# Nanobody against a DinB-like domain protein from Acidobacteriota: binder mutations

The most distinctive residue of this site is an arginine on a target helix, a long, positively charged side chain within reach of several binder loops at once. It belongs to a DinB-like domain-containing protein from Acidobacteriota, the target on this page. The binder is a nanobody, a single antibody domain that makes most of its contacts through three loops, CDR1 to CDR3. No binding was ever tested in the laboratory: the structures and the effects on binding described here all come from a model, so whether any of these designs really binds is unknown.

Target sequence: MSEIEFVVDQLKCAFDGGAWHGPALMEILDGVDAKTAAARPISGAHSIWELVLHVTAWEQAIRTRTVERRALQLSDEQNFPRATDVSEGAWRQALETLRQGHEKLIATVSGLIESQLGEQVPGKPYDIRFMLMGAAQHAAYHGGQIALLKKKSNESPGKTHRLSADCLLLRYS

Starting binder sequence: EVQLVESGGGVVQPGGSLRLSCVASRIIVSKTIMAWYRQTPGNQRDWLATILDSGFTDYADSVKGRFTVSRDNAKNTVYLQMNSLRPEDTALYYCRDSLKDYWGQGTLVTVSS

Computed backbone of the complex, before any changes:
């Protein structure tokens, strides 16, 4: 397995399924409707919808950093976009945008040559490899937050994740 | 054989406007990441603006609010609208397909008082 194939596999596992730690991001989002996504069941925390837009924004930013190799910083508004239309149609579009953005990130990473993984991300103390692995960790990190928000909103304490003894945590985003 | 052809450069007074065009062949501009760069003699190419396949746009701080990137998918063309031009905007302007790392030959913009 090449290093590119390994990174692609980790991104897919965190997003679509087969993650060692438990449910992937899209598995956690299954069955979430617009009302649940927009709700703020935990005081001071982001909604599920805001976290979906946040992951979408960062996968897009990471893709852009990878191919343009330039400094890219998200503004506060870009980092956590607000949902102004909270209809079911808007929610389904947000989920589709997330999925399409992830597919584009996967396609972009799959087209890299291995020497590119060692290139520094401009303005950051890390290389492309570290950032791309961080994207997988970021999806898992916010997946955990979404799972808790989903449980609180449903008031259904009995659902059990297939969790391992170990849980991967992101130290940055 | 991706071909990117920039046009619309020229001489303009400070405060003026220009619209650059990048006509693409053998790629579809809505299916890739298109960007504008500029270069002055003896310097590296500076990134200015990007339009993603999703339609999302991003700008360098130096041109934010003055420059706008857009595209016309029917004409397979990317545009850079440049307003409030300054002498320091004088450069050779390139469009790029960032995914395939292909560059046009550039179009010259001169802003002189």
């Amino acid at each position: 397995m090449s290093e590119i194939e390994f990174v692609v596999d980790q991104l897919k596992c965190a997003f679509d399924g087969g993650a060692w730690h438990g449910p992937a991001l899209m598995e956690i989002l299954d069955g979430v409707d617009a009302k649940t996504a927009a709700a703020r069941p935990i005081s001071g925390a982001h909604s599920i919808w805001e976290l979906v837009l946040h992951v979408t924004a960062w996968e897009q930013a990471i893709r852009t950093r990878t191919v343009e190799r330039r400094a890219l910083q998200l503004s506060d508004e870009q980092n956590f976009p607000r949902a102004t239309d909270v209809s079911e149609g808007a929610w389904r579009q947000a989920l589709e945008t997330l999925r399409q953005g992830h597919e584009k990130l996967i396609a972009t990473v799959s087209g890299l040559i291995e020497s590119q993984l060692g290139e520094q991300v401009p303005g950051k103390p890390y290389d492309i490899r570290f950032m791309l692995m961080g994207a997988a960790q970021h999806a898992a990190y916010h997946g955990g937050q979404i799972a808790l928000l989903k449980k609180k909103s449903n008031e259904s304490p009995g659902k059990t994740h297939r969790l391992s003894a170990d849980c991967l945590l992101l130290r940055y985003s | 054989e991706v071909q990117l052809v920039e046009s619309g450069g020229g001489v303009v007074q400070p405060g003026g406007s220009l619209r650059l065009s990048c006509v693409a062949s053998r790629i579809i501009v809505s299916k890739t990441i298109m960007a504008w760069y500029r270069q002055t003699p003896g310097n590296q190419r500076d990134w200015l603006a990007t339009i993603l396949d999703s339609g999302f746009t991003d700008y360098a701080d130096s041109v934010k609010g003055r420059f706008t990137v857009s595209r016309d998918n029917a004409k397979n063309t990317v545009y850079l609208q440049m307003n409030s031009l300054r002498p320091e905007d004088t450069a050779l302007y390139y469009c790029r397909d960032s995914l395939k790392d292909y560059w046009g030959q550039g179009t010259l913009v001169t802003v002189s008082s």

Residues are numbered sequentially along each chain, not by an antibody scheme.

The arginine is the target's Arg63. In the starting model it formed a salt bridge with the binder's Asp53 (CDR2), which also paired with the target's Lys104, and it lay against the binder's Ile33 (CDR1). Close by, the target's Glu68 accepted company from two polar binder residues, Thr50 (CDR2) and Ser98 (CDR3). At one edge, the target's Arg70 paired with the binder's Asp58 (CDR2) and lay against Trp47 of the framework. At another, the target's Gln60 met Leu52, Ser54 and Phe56, all from CDR2. From CDR3, Arg96 hydrogen-bonded to the backbone of the target's Val67, and Leu99 covered Val67 and Thr108.

Each variant below was made from the running best, the best design up to that point, and compared with it.

## Tyrosine in place of Ala35, leucine in place of Asp58, histidine in place of Leu99

This variant changed three positions. The binder's Ala35 only grazed the target's Glu68, Asp58 held Arg70 in a salt bridge, and Leu99 lay on Val67 and Thr108. The triple-mutant form of the binder was predicted to grip the target less tightly, and the starting design remained the running best. The model gave no reliable placement for the new side chains. Leucine cannot replace the negative charge that faced Arg70, which may have contributed, but the three mutations were not separated.

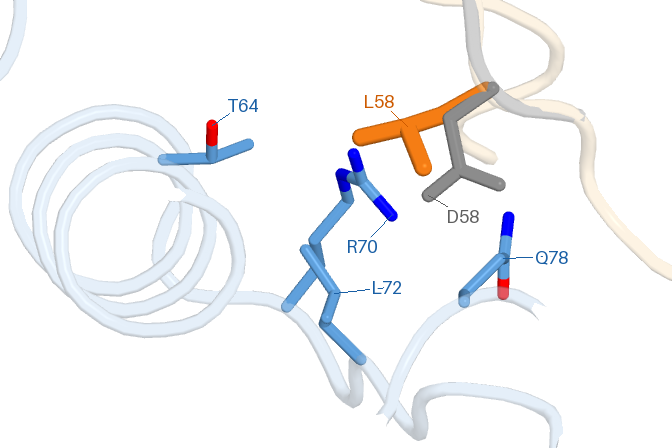
Leucine (orange) in place of the binder's Asp58 (gray), laid onto the earlier design's pose, with target residues including Arg70 and Leu72 in blue. Each close-up shows one of several predicted models, with close polar atoms joined by dashes; the description keeps to bonds found in a majority of the models.

## Glutamate in place of Ile33

Ile33, in CDR1, rested its greasy side chain against the target's Arg63. An acid there could in principle pair with the arginine, but the target's own acid, Glu68, is also in the neighborhood. Glutamate in place of Ile33 likely made the binder looser than the running best, which stayed unchanged. No trustworthy contacts were modelled for the new residue. Repulsion from Glu68 is one plausible reason.

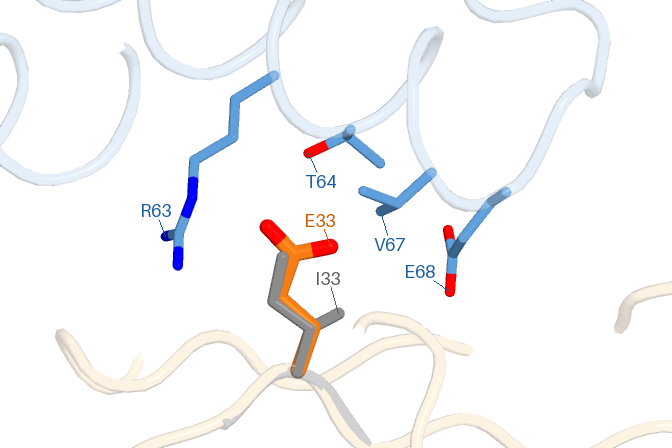
Glutamate in place of the binder's Ile33, laid onto the earlier design's pose, near the target's Arg63, Thr64, Val67 and Glu68.

## Tryptophan in place of Ile33, threonine in place of Leu52, histidine in place of Asp53

Here Ile33 still lay on Arg63, Leu52 covered the target's Gln60, and Asp53 bridged the two positive charges of Arg63 and Lys104. Once all three mutations were made, the interaction with the target was predicted to be undermined, so the variant was not carried forward. Its interface could not be modelled with confidence. The loss of aspartate's negative charge between two basic residues probably hurt, though the tryptophan and threonine may have mattered too.

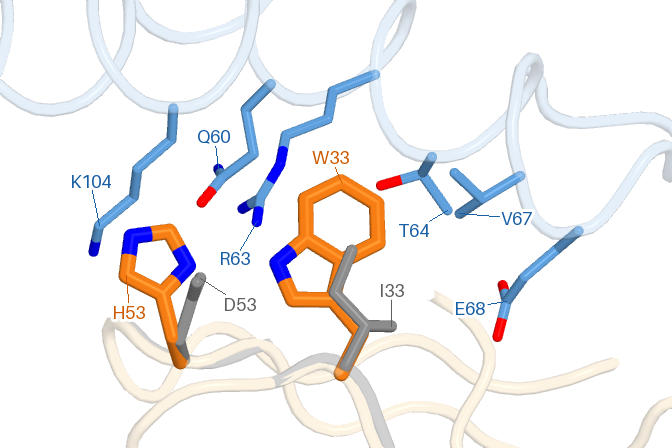
Tryptophan in place of the binder's Ile33 and histidine in place of Asp53, laid onto the earlier design's pose, near the target's Arg63, Glu68 and Lys104.

## Asparagine in place of Asp58

This single mutation tested the salt bridge between the binder's Asp58 and the target's Arg70. Asparagine is nearly the same size as aspartate and still polar, but it is neutral. The asparagine form of the binder was predicted to grip the target less tightly, and the running best stood. The model was unsure how the new residue would sit. Since size hardly changed, the missing charge is the likeliest explanation.

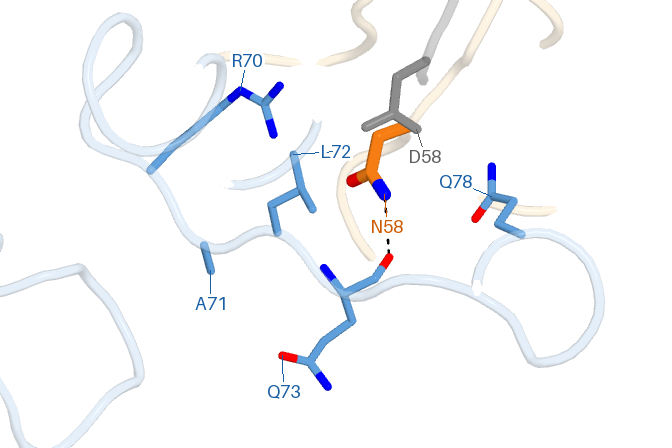
Asparagine in place of the binder's Asp58, near the target's Arg70, Leu72 and Gln78.

## Asparagine in place of Asp53

The same exchange was made at the other CDR2 aspartate, the one paired with both Arg63 and Lys104. Asparagine in place of Asp53 likely made the binder looser than the running best, and the mutation was dropped. No dependable contacts came out of the model for Asn53. As at position 58, the side chain kept its approximate size and lost its charge, which suggests that this basic patch calls for a true acid.

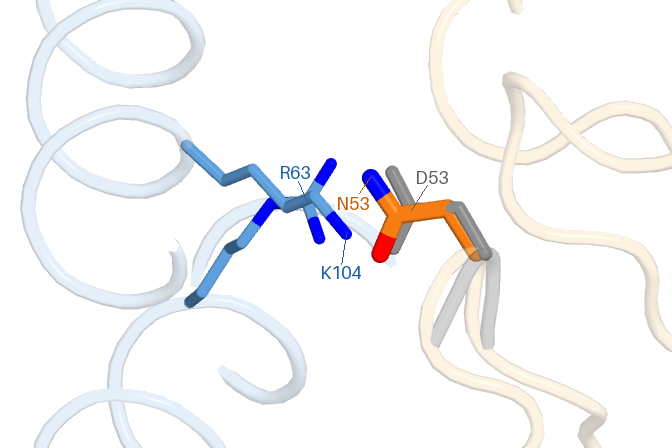
Asparagine in place of the binder's Asp53, laid onto the earlier design's pose, near the target's Arg63 and Lys104.

## Threonine in place of Ser54, glutamine in place of Arg96, tryptophan in place of Leu99

Ser54 hydrogen-bonded to the target's Gln60, the side chain of Arg96 reached the backbone of Val67, and Leu99 covered Val67 and Thr108. Once these three mutations were made together, the interaction was predicted to be undermined, leaving the running best in place. The modelled pose was too uncertain to give new contacts. Tryptophan is much bulkier than leucine and may not have fitted, but the result cannot be assigned to any one change.

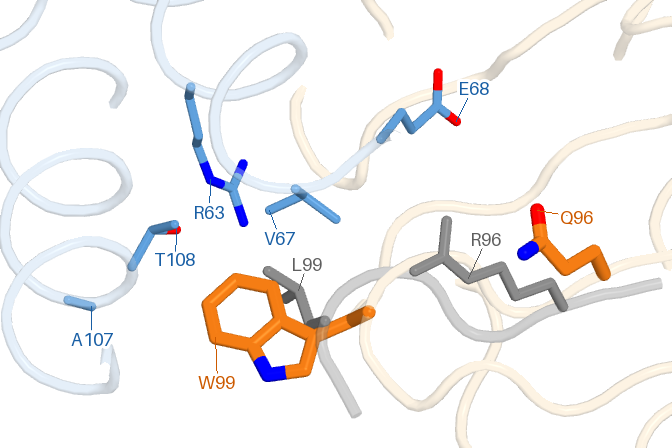
Tryptophan in place of the binder's Leu99 and glutamine in place of Arg96, near the target's Arg63, Val67, Glu68 and Thr108.

## Aspartate in place of Ile33

This variant returned to the CDR1 position that lay against Arg63, now with an acid shorter than glutamate. The aspartate form of the binder was predicted to grip the target less tightly, and Ile33 was kept. Again the model did not settle on contacts for the acid. Both acids gave up isoleucine's greasy surface and brought negative charge near Glu68, so the same tentative explanation covers both.

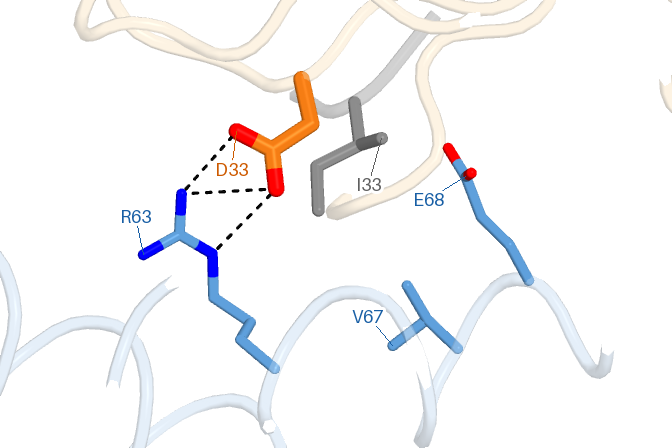
Aspartate in place of the binder's Ile33, near the target's Arg63, Val67 and Glu68.

## Tryptophan in place of Ser98

Ser98, in CDR3, is small and polar, and it both touched and hydrogen-bonded to the target's Glu68. Tryptophan is far larger and mostly greasy. Tryptophan in place of Ser98 likely made the binder looser than the running best, which did not change. The new side chain had no well-defined position in the model. Its bulk, in a spot occupied by a small residue, is a reasonable suspect.

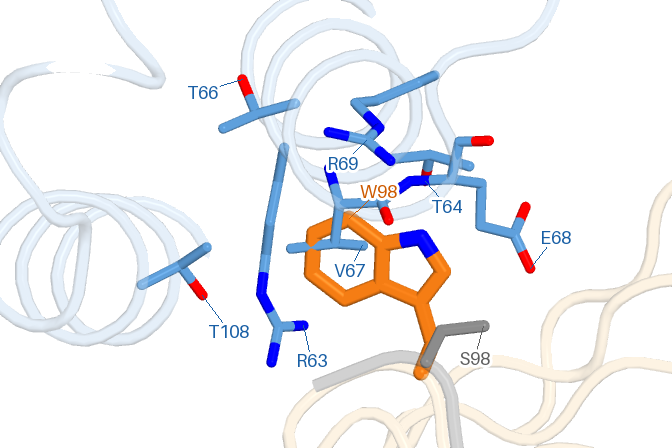
Tryptophan in place of the binder's Ser98, laid onto the earlier design's pose, near the target's Val67, Glu68 and Thr108.

## Serine in place of Lys31, glutamate in place of Phe56, alanine in place of Ser98

Lys31, in CDR1, had no lasting contact with the target. Phe56 lay on the target's Gln60, and Ser98 hydrogen-bonded to Glu68. Once the three mutations were made, the interaction was predicted to be strengthened, and this variant became the running best. Glu56 now hydrogen-bonded to Gln60, while Ala98 made only light contact with Val67 and Glu68. Ile33 shifted from Arg63 to Glu68. Removing a positive charge and adding a negative one may suit a site rich in basic residues, but no single mutation can be credited.

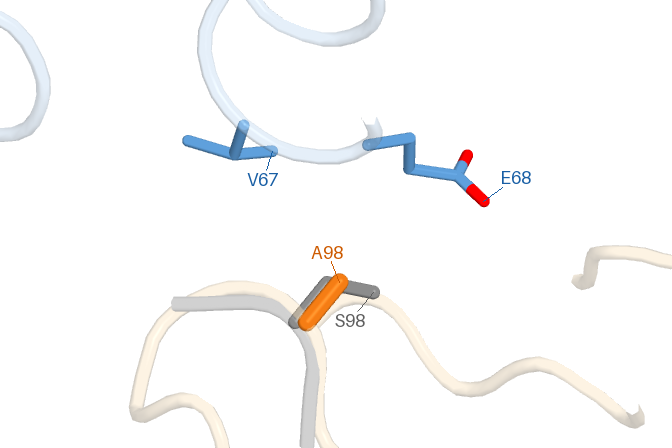
Alanine in place of the binder's Ser98, near the target's Val67 and Glu68.

## Glutamate in place of Leu99

In the new running best, Leu99 lay against the target's Arg63 and Val67. The glutamate form of the binder was predicted to grip the target more tightly, and it was carried forward. Glu99 formed a salt bridge with Arg63, stayed in contact with Val67 and hydrogen-bonded to Thr108. Ile33 regained its contact with Arg63, while Glu56 lost its hydrogen bond to Gln60. The likely gain was a charge partner for Arg63, made without giving up Val67.

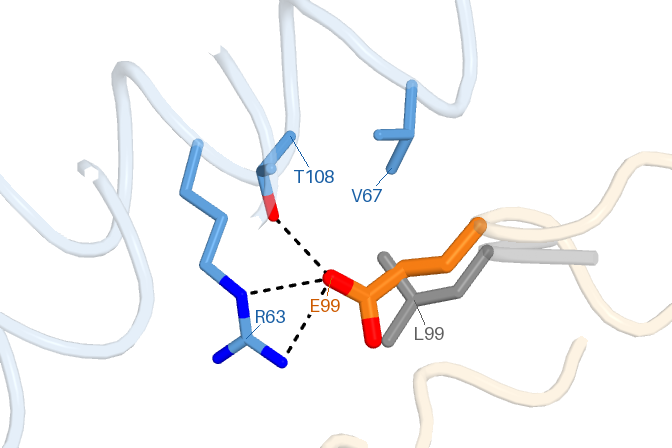
Glutamate in place of the binder's Leu99, near the target's Arg63, Val67 and Thr108.

## Alanine in place of Asp58

Asp58 still held the target's Arg70 in a salt bridge. Alanine removes both the charge and most of the side chain. Alanine in place of Asp58 likely made the binder looser than the running best, so the aspartate stayed. Ala58 was left with only a slight touch on Arg70. The lost salt bridge is the simplest reading, in line with the leucine and asparagine variants at this position.

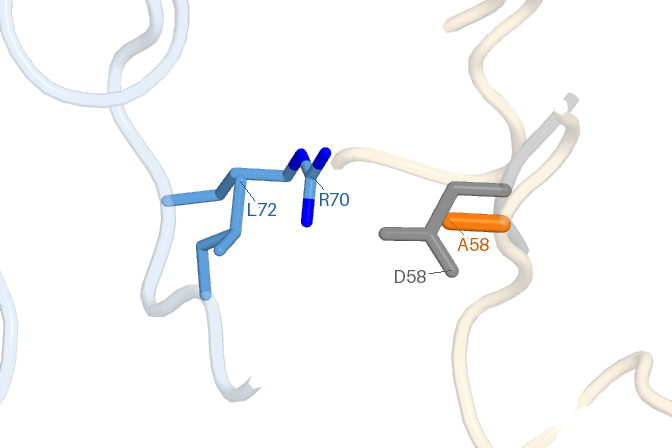
Alanine in place of the binder's Asp58, near the target's Arg70 and Leu72.

## Serine in place of Ala98

This mutation put the original residue back at position 98, now alongside Ser31, Glu56 and Glu99. Ala98 had been resting on the target's Glu68. Once serine was restored, the interaction with the target was predicted to be strengthened, and the variant became the running best. Ser98 touched Val67 and Glu68 and hydrogen-bonded to Glu68, while Ile33 no longer touched that acid. The recovered hydrogen bond probably explains the gain.

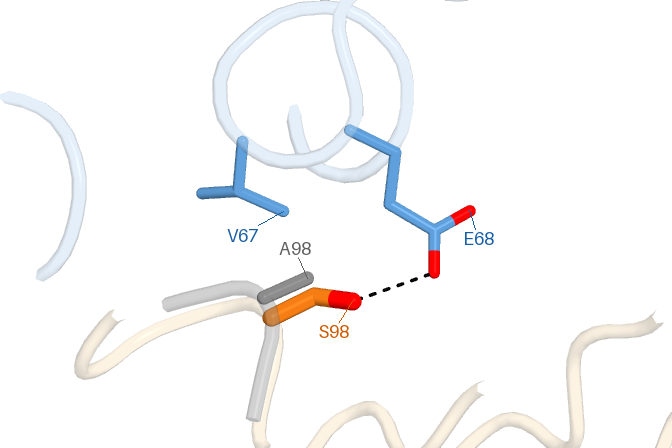
Serine in place of the binder's Ala98, near the target's Val67 and Glu68.

## Serine in place of Asp53, threonine in place of Ser98, serine in place of Glu99

Asp53 paired with Arg63 and Lys104, Ser98 hydrogen-bonded to Glu68, and Glu99 paired with Arg63 while also reaching Val67 and Thr108. The triple-mutant form of the binder was predicted to grip the target far less tightly, and the running best held. No new contacts could be read from the model with confidence. Two acids facing Arg63 were lost at once, which may account for much of the drop, although the mutations were not tested apart.

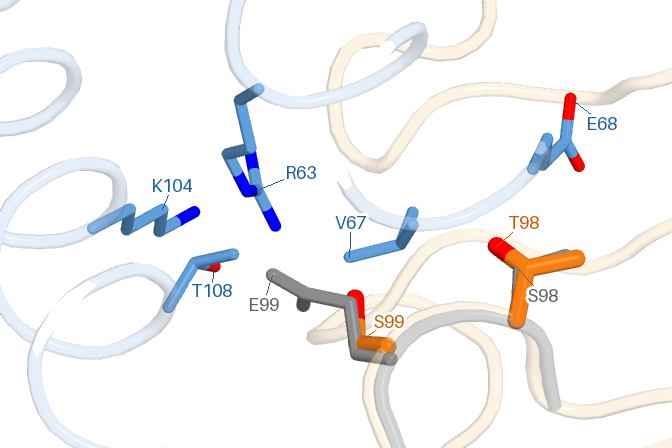
Serine in place of the binder's Glu99 and threonine in place of Ser98, laid onto the earlier design's pose, near the target's Arg63, Val67, Glu68 and Thr108.

## Threonine in place of Ser31

Ser31, in CDR1, made only a passing contact with the target's Arg63. Threonine keeps the hydroxyl and adds a methyl group. Threonine in place of Ser31 likely made the binder neither tighter nor looser than the running best, and serine was retained. Thr31 touched Arg63 just as lightly. A small change at such a marginal contact would be expected to matter little.

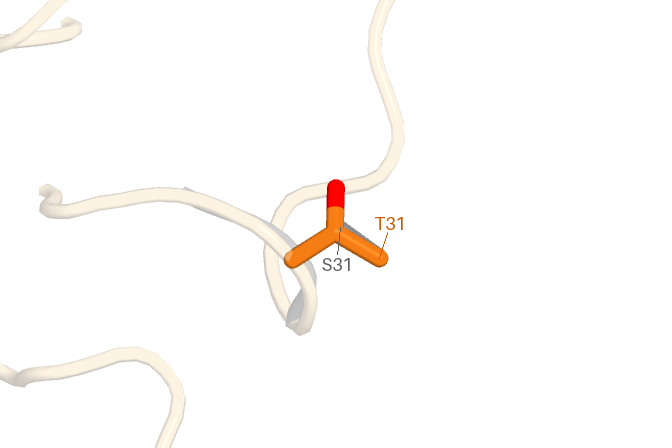
Threonine in place of the binder's Ser31, with no target residue close enough to be drawn.

## Asparagine in place of Asp53, tyrosine in place of Ser98, tyrosine in place of Glu99

The same three positions changed together again, with the same starting contacts: Asp53 to Arg63 and Lys104, Ser98 to Val67 and Glu68, and Glu99 to Arg63, Val67 and Thr108. Once these mutations were made, the interaction was predicted to be severely undermined, and none was kept. The model offered no firm pose. Both acids near Arg63 were again gone, and two bulky aromatic rings had to fit as well; either could have contributed.

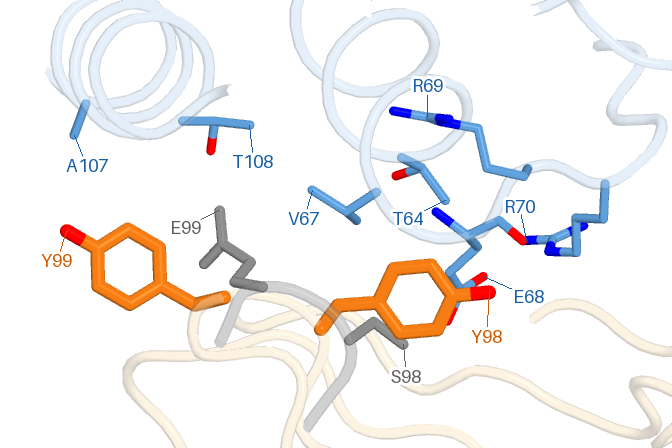
Tyrosines in place of the binder's Ser98 and Glu99, laid onto the earlier design's pose, near the target's Val67, Glu68, Arg69 and Thr108.

## Glycine in place of Ser30

Ser30, in CDR1, had no lasting contact with the target. Glycine removes its side chain altogether. The glycine form of the binder was predicted to grip the target just as tightly as the running best, which kept its serine. Gly30 made no lasting contact either, so the side chain probably contributed little to the interface.

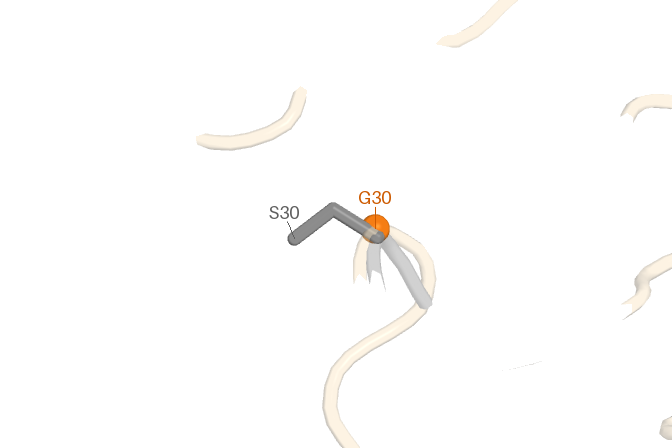
Glycine in place of the binder's Ser30, with no target residue close enough to be drawn.

## Alanine in place of Asp53, leucine in place of Ser98, leucine in place of Glu99

This variant replaced the two acids paired with Arg63, and the serine bonded to Glu68, with purely greasy side chains. The three mutations together likely made the binder much looser than the running best, which stayed as it was. The modelled binder also moved to a different pose. Leu98 lay on the target's Ile106 and Ser110, the backbones of Leu98 and Leu99 hydrogen-bonded to Lys12, and Ala53 merely skimmed Glu103. Without the acids, little was left to hold the loops at Arg63, which may be why the original pose was lost.

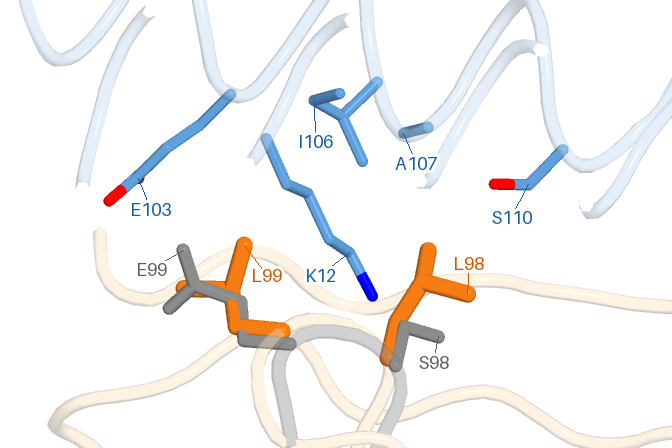
Leucines in place of the binder's Ser98 and Glu99, with the old binder laid onto the new pose, near the target's Lys12, Glu103, Ile106 and Ser110.

## The overall best design

The best design was the variant that restored Ser98. It differed from the starting binder by Ser31, Glu56 and Glu99, and was predicted to bind far more tightly.

Final binder sequence: EVQLVESGGGVVQPGGSLRLSCVASRIIVSSTIMAWYRQTPGNQRDWLATILDSGETDYADSVKGRFTVSRDNAKNTVYLQMNSLRPEDTALYYCRDSEKDYWGQGTLVTVSS

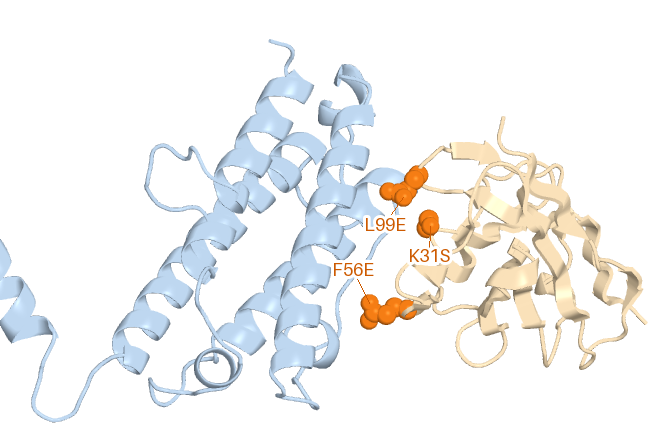
The whole final complex, with the target in pale blue, the binder in pale orange and the side chains that differ from the start as orange spheres.

## What this target wants from a binder

The predictions favor acids facing the target's basic residues. At position 58, aspartate suited Arg70, and neutral asparagine and alanine each looked weaker alone. At position 53, aspartate suited Arg63 and Lys104; asparagine alone looked weaker, as did every combination that removed the acid. At position 99, glutamate improved on leucine by pairing with Arg63 while still touching Val67 and Thr108. Other replacements there were tried only in company, so their own effects remain open.

The target's Glu68 asks for something different: a small, polar partner. Serine at position 98 was predicted to do better than alanine in the later background, and tryptophan did worse in the starting one. Threonine, tyrosine and leucine there were never tested alone.

At position 33, the predictions favor a greasy isoleucine beside Arg63 over either acid, so a nearby arginine does not make every position right for a negative charge. Positions 30 and 31 tolerated small changes. The move from Lys31 to serine and from Phe56 to glutamate came with a predicted gain, but their separate shares are unknown, and Glu56 ended without a clear contact. Thr50, Leu52 and Arg96 kept their contacts in the final model and look worth preserving, although Thr50 was never varied and the other two were changed only in combinations.

The main things to avoid, on these predictions, are neutralizing Asp53 or Asp58, putting an acid at position 33, and forcing a tryptophan into position 98.